Nanobody mutations against a DUF3795 domain-containing protein

Target, from Candidatus Cloacimonas sp.: MKKLISACGIDCSKCEAYIATINDDNDLRQKVAVEWSKRYQHQMSHAEINCNACQSEGIKFSWCAKCPIRACATAKGYRTCAECSDLPCDTNKFLYEVAPEALANLKELM

Starting nanobody (VHH): QVQLQESGGGLVQAGGSLRLSCAASGSSIEDEPMGWYRQAPGKQREFVAISYGGPLFYAGSVKGRFTISRDNAKNTVYLQMNSLEPEDTAVYYCNVYFDNELYWGQGTQVTVSA

Predicted structure:
């Protein structure tokens, strides 16, 4: 599957919520709901697992819908933070400590 | 419009604990992305802990020692700091992303003595 690089650098094509959404795969939605409920200590149901990826016009998973990183990039007219001279910044720096592959993806675009 | 006020800082001996509070006023911050950051003298501000409504993220240097939590009824976010070390000495700031703006508190000083 072709990479779908989000504003912050996460590859949405590898996200199971995205995969479940584009395939309308309720078994995968249930798997994700169980895993993410445990991982993030936040109870969710399979019905909440819907995401058409960061850069799409469609529905986004609740965390992505409120994402400050995407909002900042959009306000500046950027598709990703790779276009920003301030990278990394206070808004996105935390992500690259916990998910360094996201920054690597952005650097490939530079 | 959101105003943030940090409290709970102070002087503590190494190994001790503190609980920081970030009280928000003006608007409800329920489920809004919020975080704790710190800045030591002569250093860049660094991320400490972030709550994205559901997901929680911690800097490696504080993971296992610090815990971020929320009390939505009080419109407040907390940072429980255990096993404090002198390297944790800094001004601690909270922020919230609300209505397409990033709001910061004024900061609270935490000093950890050997």
């Amino acid at each position: 599957m072709k990479k779908l690089i989000s504003a912050c650098g996460i590859d949405c094509s590898k996200c199971e919520a995205y995969i479940a959404t584009i395939n309308d795969d309720n078994d995968l939605r249930q798997k994700v709901a169980v895993e993410w409920s445990k991982r993030y200590q936040h109870q969710m149901s399979h019905a909440e697992i819907n995401c058409n990826a960061c850069q799409s016009e469609g529905i986004k998973f609740s965390w992505c819908a409120k994402c400050p990183i995407r909002a900042c990039a959009t306000a500046k007219g950027y598709r990703t933070c790779a276009e920003c001279s301030d990278l990394p910044c206070d808004t996105n720096k935390f992500l690259y400590e916990v998910a360094p592959e996201a920054l690597a993806n952005l650097k490939e675009l530079m | 419009q959101v105003q943030l006020q940090e409290s709970g800082g102070g002087l503590v001996q190494a190994g001790g604990s503190l609980r920081l509070s970030c009280a928000a006023s003006g608007s409800s911050i329920e489920d809004e992305p919020m975080g704790w950051y710190r800045q030591a003298p002569g250093k860049q501000r660094e991320f400490v802990a972030i709550s994205y409504g559901g997901p929680l993220f911690y800097a490696g240097s504080v993971k296992g020692r610090f815990t971020i939590s929320r009390d939505n009824a009080k419109n407040t976010v907390y940072l429980q700091m255990n096993s404090l070390e002198p390297e944790d000495t800094a001004v601690y700031y909270c922020n919230v992303y609300f209505d397409n703006e990033l709001y910061w508190g004024q900061g609270t000083q935490v000093t950890v003595s050997a």

The site is largely helical. In the starting design, the nanobody's CDR2 covers target Tyr40, Trp63, Pro68, Phe94 and Val98, while CDR1 and CDR3 also meet target Pro68. The framework adds polar contacts with target Asp90, Lys93 and Glu97. Numbering is sequential along each chain and does not follow an antibody scheme.

All structures and effects here come from prediction, and no binding has been measured. Every mutation is in the binder. Each variant is built on and compared with the reference, meaning the best design so far.

1. With Ile50 to Leu and Ala59 to Arg in place, the nanobody is predicted to bind about the same. Both positions are in CDR2. Leu50 rests on target Phe94 as isoleucine does, and Arg59 forms a salt bridge with target Glu97, which alanine only grazes. A backbone hydrogen bond also appears between binder Leu56 and target Tyr40. The new polar contacts bring no net gain, perhaps because they compete with water, and the starting design remains the reference.

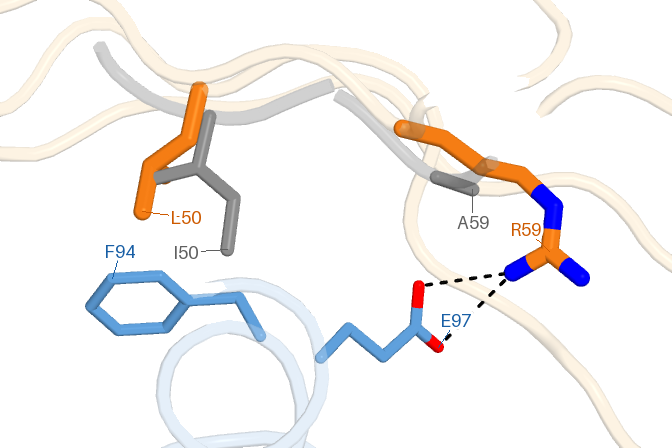
Ile50 to Leu and Ala59 to Arg, with old side chains in gray, new ones in orange, and target Phe94 and Glu97 in blue. Throughout, dashed lines are the polar contacts of just the one model drawn; only those that persist from model to model count as bonds in the text.

2. In the variant with Pro55 to Tyr and Tyr97 to Asp, the modelled interaction is weakened. In the reference, Pro55 of CDR2 lies against target Tyr40 and Trp63, and Tyr97 of CDR3 against target Pro68 and Ala71. Extra bulk at the first position or a charge at the second could disturb this nonpolar packing, but the variant cannot be placed reliably. Neither mutation is kept.

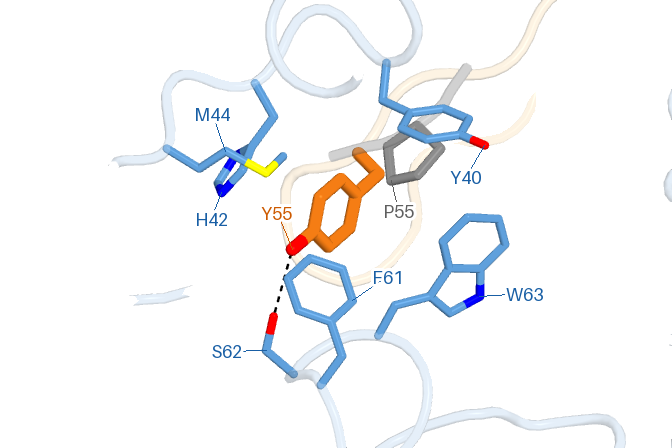
Pro55 to Tyr, with target residues including Tyr40, His42 and Trp63.

3. In terms of predicted binding, Gly53 to Phe with Phe98 to Leu is an improvement over the reference. Gly53 of CDR2 only brushes target His42 and Trp63, whereas the phenyl ring lies across target Trp63, Lys66, Cys67 and Pro68. Position 98 in CDR3 has no lasting contact either way. Binder Tyr37 gains contact with target Lys93, and binder Tyr97 trades target Ala71 for Thr91 and hydrogen bonds to the target Pro68 backbone. Covering more nonpolar surface is a plausible cause, though the two mutations are not tested separately. Both carry forward.

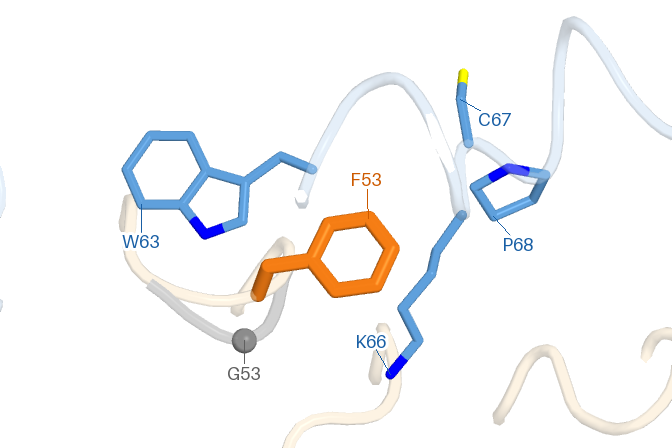
Gly53 to Phe, with target Trp63, Lys66, Cys67 and Pro68.

4. Tyr52 to Ile and Tyr58 to Asp give what is expected to be a far poorer binder than the reference. Of these CDR2 tyrosines, Tyr52 contacts target Pro68 and Phe94, while Tyr58 hardly reaches target Val98. Isoleucine may be too short to replace the ring, but no dependable complex emerges to show which loss matters. The pair is dropped.

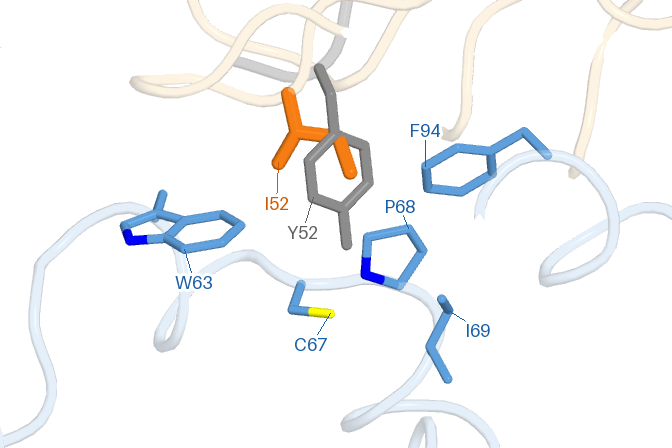
Tyr52 to Ile, with target Trp63, Cys67, Pro68, Ile69 and Phe94.

5. The Gly54 to His variant is predicted to leave the nanobody better able to bind. Glycine at this CDR2 position skims target Tyr40, His42 and Trp63. Histidine presses against target His42 and Trp63 and hydrogen bonds to the former, while binder Tyr52 picks up target Cys67. A flat, polar ring seems well suited to a patch offering both aromatic surface and a hydrogen bond partner. This becomes the reference.

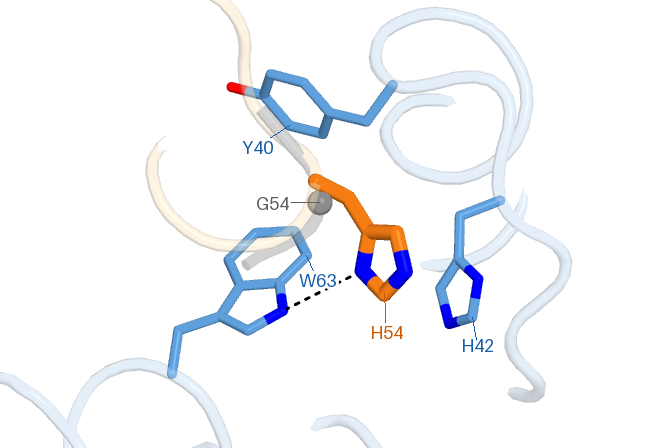
Gly54 to His, with target Tyr40, His42 and Trp63.

6. Modelling places His54 to Gly with Glu101 to Arg below the reference. Restoring glycine removes the hydrogen bond to target His42 and leaves only glancing contact with target Tyr40 and Trp63. Binder Tyr52 also loses target Cys67. Position 101 in CDR3 has no stable contact with either charge, so the result fits a reversal of the previous gain. The reference stands.

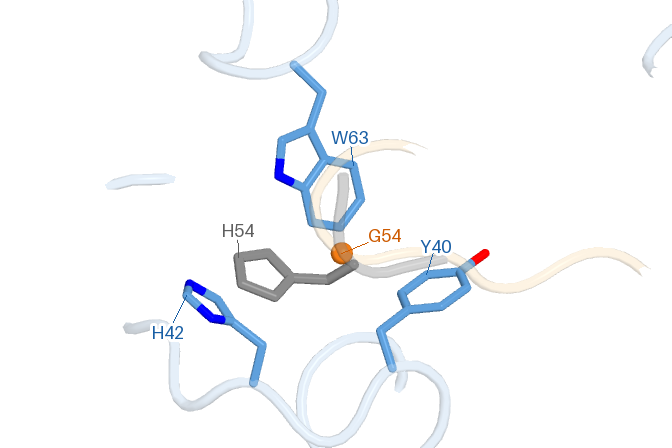
His54 to Gly, with target Tyr40, His42 and Trp63.

7. With Pro33 to Asn and Tyr58 to Met in place, the nanobody is predicted to bind far worse. Asn33 in CDR1 retains little of proline's contact with target Pro68, and Met58 loses the faint contact with target Val98. The nanobody shifts: its Tyr52 reaches target His42 and Trp63, but its Arg45 loses the salt bridge to target Asp90, and its Arg45 and Tyr37 both release target Lys93. The new contacts apparently cannot replace these framework anchors. Neither mutation is kept.

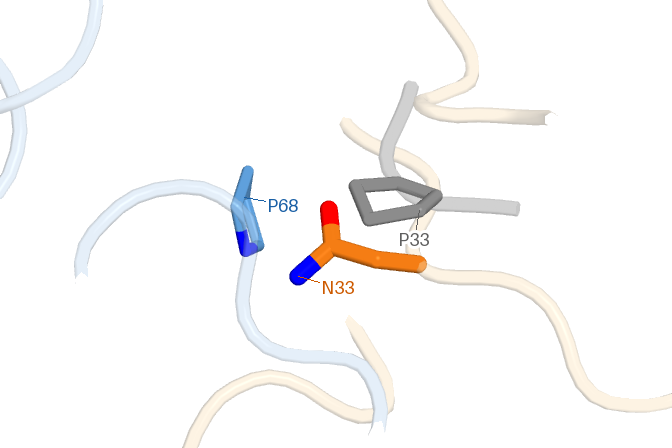
Pro33 to Asn, with target Pro68.

8. In the Phe57 to Arg variant, the computed interaction is greatly weakened. Phe57 of CDR2 covers target Phe94 and Val98, and with arginine there the nanobody has no well-defined placement. A flexible, charged side chain is probably a poor match for this hydrophobic patch. Phe57 stays.

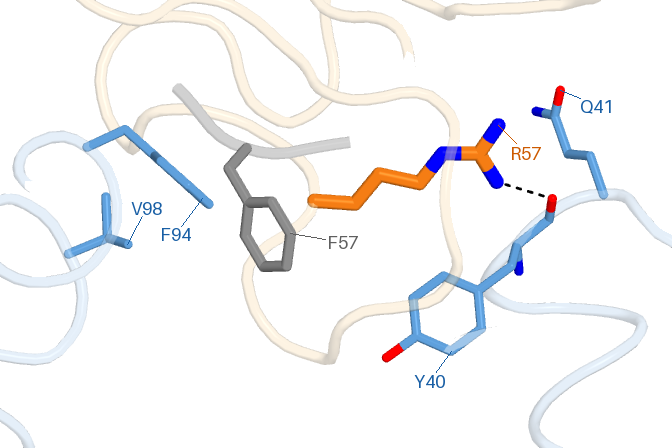
Phe57 to Arg, with target Tyr40, Gln41, Phe94 and Val98.

9. For predicted binding, Tyr97 to His with Glu101 to Arg is a step up from the reference. Binder His97 keeps tyrosine's packing against target Pro68 and Thr91 and adds a hydrogen bond to that threonine. The smaller ring may put a polar atom at a better distance. Binder Arg101, like the glutamate, makes no persistent contact, but a longer-range effect of the charge reversal cannot be excluded. Both mutations enter the reference.

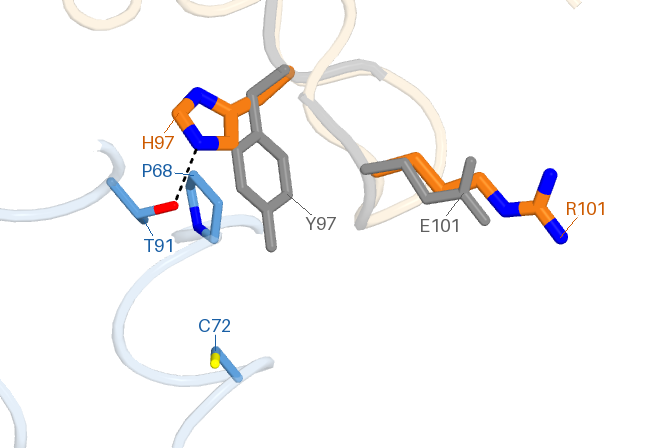
Tyr97 to His and Glu101 to Arg, with target Pro68, Cys72 and Thr91.

10. Pro55 to Ser and Asn100 to Ser yield a much poorer predicted binder than the reference. Ser55 keeps proline's contact with target Tyr40 but loses target Trp63. In CDR3, Asn100 grazes target Pro68 and Ala71, and serine grazes only the latter. Losing proline's nonpolar ring and backbone restraint may be responsible, although the second mutation could contribute. Both are discarded.

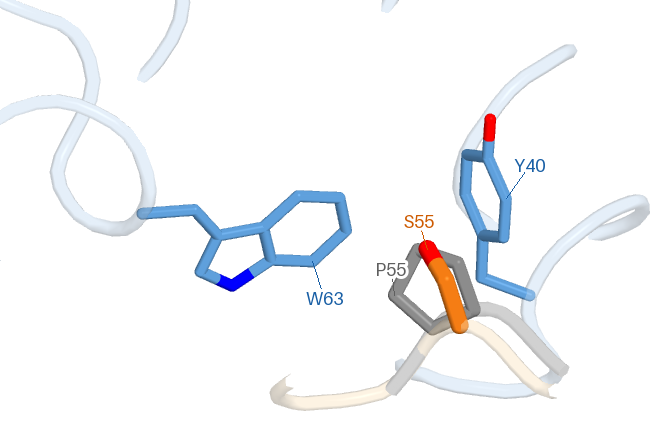
Pro55 to Ser, with target Tyr40 and Trp63.

11. The Tyr58 to Lys variant is expected to leave the nanobody far less able to bind. Tyrosine makes only marginal contact with target Val98, yet the lysine variant yields no trustworthy complex. The contacts do not explain this. Aspartate and methionine here also appear in much poorer variants, so the ring may support the shape of CDR2. Tyr58 is retained.

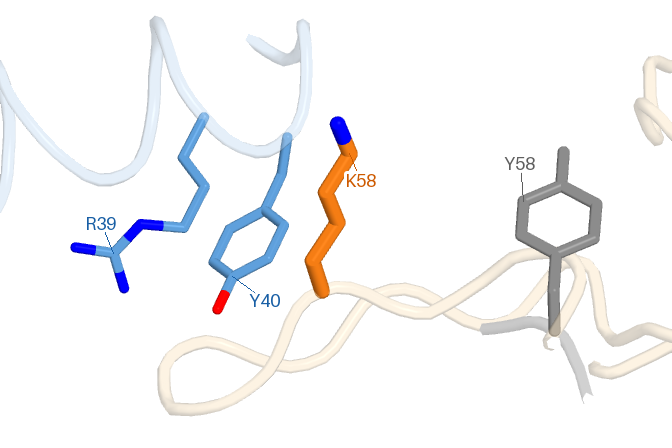
Tyr58 to Lys, with the variant overlaid on the earlier design's pose beside target Arg39 and Tyr40.

12. Prediction puts His54 to Pro far below the reference. Proline still touches target His42 and Trp63 but cannot make histidine's hydrogen bond. Next door, binder Phe53 loses target Trp63, Lys66 and Cys67, suggesting that proline's restricted backbone pulls its neighbour out of place. His54 stays.

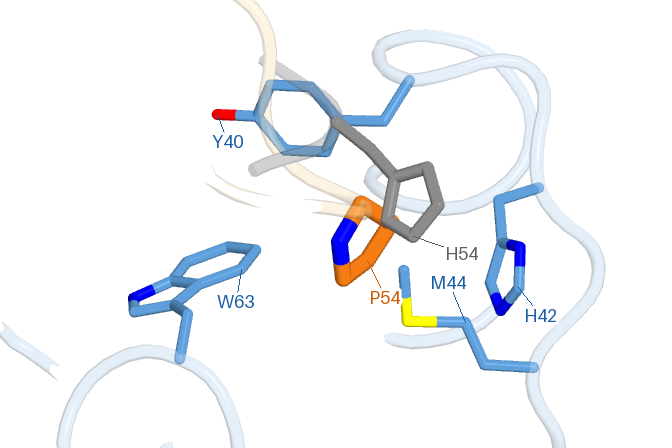
His54 to Pro, with target Tyr40, His42, Met44 and Trp63.

13. With Tyr52 to Glu and His54 to Pro in place, modelled binding is much worse. Binder Tyr52 spans target Cys67, Pro68 and Phe94, whereas glutamate merely brushes target Trp63. Pro54 meets target Tyr40, Trp63 and Phe94 without the bond to target His42, and binder Tyr37 loses target Lys93. A carboxylate probably suits this nonpolar surface badly, but Pro54 alone already causes a large drop. The reference is unchanged.

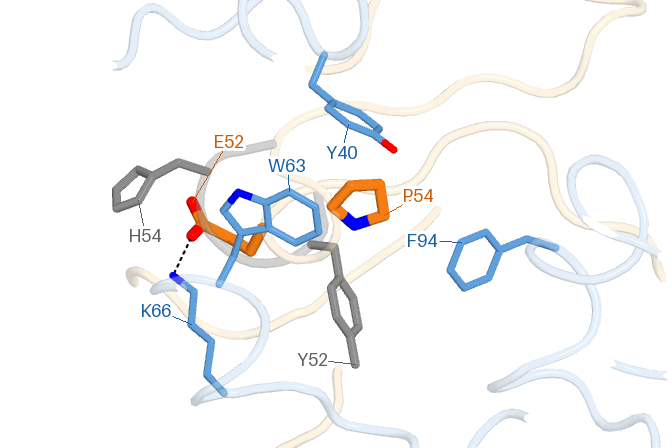
His54 to Pro and Tyr52 to Glu, with the old binder overlaid on the new pose beside target Tyr40, Trp63, Lys66 and Phe94.

14. In the variant with Tyr52 to Trp and Ala59 to Tyr, the predicted interaction is sharply weakened. Both mutations add bulk, the first where the reference meets target Cys67, Pro68 and Phe94, and the second near target Glu97. Crowding is possible, but the complex is too uncertain to show it or to single out either mutation. Neither is adopted.

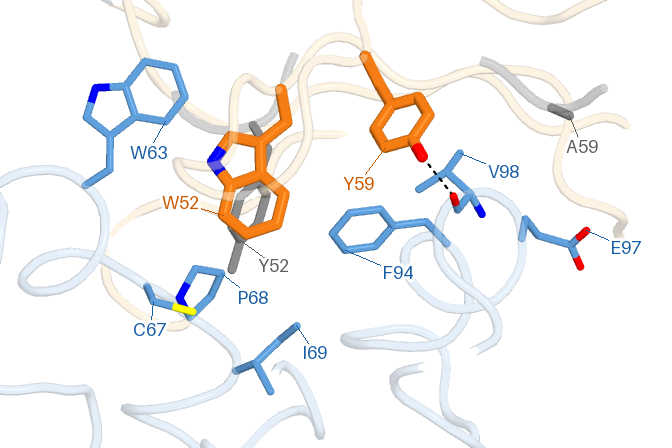
Tyr52 to Trp and Ala59 to Tyr, with target residues including Cys67, Pro68, Phe94 and Glu97.

15. In terms of computed binding, Pro55 to Leu is a large step backward. Leucine still contacts target Tyr40 and Trp63, but binder Tyr52 and Phe53 both lose target Cys67. Hydrophobicity alone therefore seems insufficient. Proline may hold the loop in shape, which also fits the poorer variants containing tyrosine or serine here. Pro55 stays.

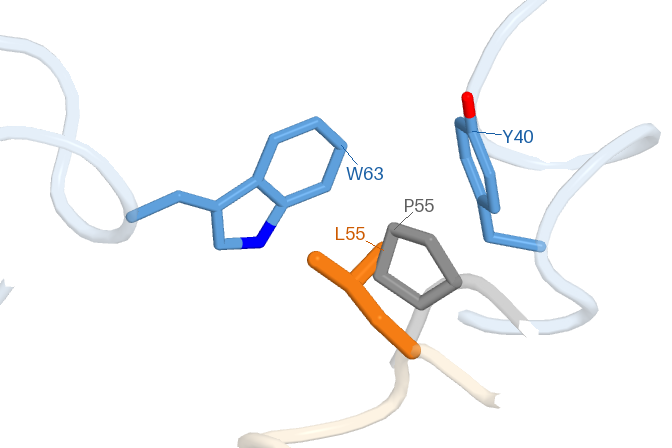
Pro55 to Leu, with target Tyr40 and Trp63.

16. Tyr52 to Leu is expected to make a far poorer binder than the reference. Leucine keeps target Phe94 but loses target Cys67 and Pro68, and binder Phe53 loses the same two partners. Tyrosine's long, flat ring appears to bridge these parts of the site and help seat its neighbour. The mutation is not kept.

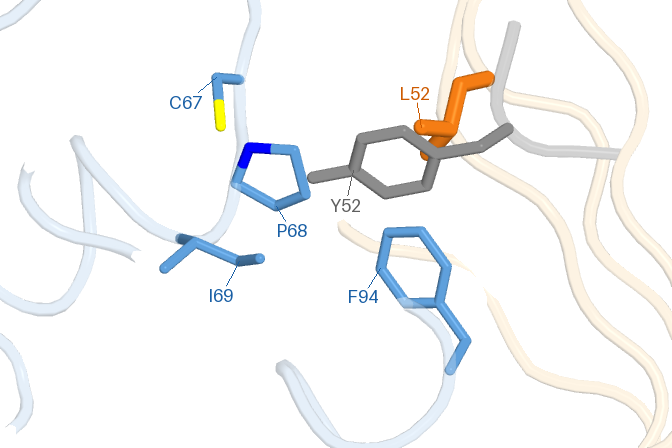
Tyr52 to Leu, with target Cys67, Pro68, Ile69 and Phe94.

The best design overall is variant 9, which is predicted to bind far better than the start and has a confidently modelled interface. It carries Gly53 to Phe, Gly54 to His, Tyr97 to His, Phe98 to Leu and Glu101 to Arg.

Final sequence: QVQLQESGGGLVQAGGSLRLSCAASGSSIEDEPMGWYRQAPGKQREFVAISYFHPLFYAGSVKGRFTISRDNAKNTVYLQMNSLEPEDTAVYYCNVHLDNRLYWGQGTQVTVSA

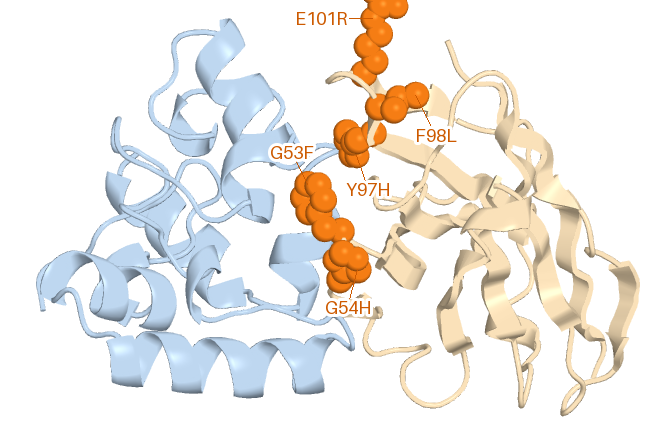
The final complex, with the target in pale blue, the binder in pale orange and side chains that differ from the start as orange spheres.

Against this target, the predictions favor a CDR2 rich in rings. Binder Tyr52 bridges target Cys67, Pro68 and Phe94, and binder Phe53 covers target Trp63 and Lys66 through Pro68. Binder His54 supplies a polar ring for target His42, Pro55 a rigid turn against target Tyr40 and Trp63, and Phe57 a hydrophobic face for target Phe94 and Val98.

Around this core, the favored design has Pro33 on target Pro68 and His97 hydrogen bonded to target Thr91. Its framework Tyr37, Arg45 and Trp104 gather around target Asp90, with arginine supplying the opposite charge. Binder Phe47 and Ile50 add nonpolar cover for target Phe94, and Leu50 with Arg59 is tolerated in the starting design.

The predictions argue against leucine at binder position 52 or 55, proline at 54, and a positive charge at 57 or 58. Every variant that replaces binder Tyr52, Pro55 or Tyr58 fares worse, so they favor keeping all three, even though Tyr58 scarcely meets the target.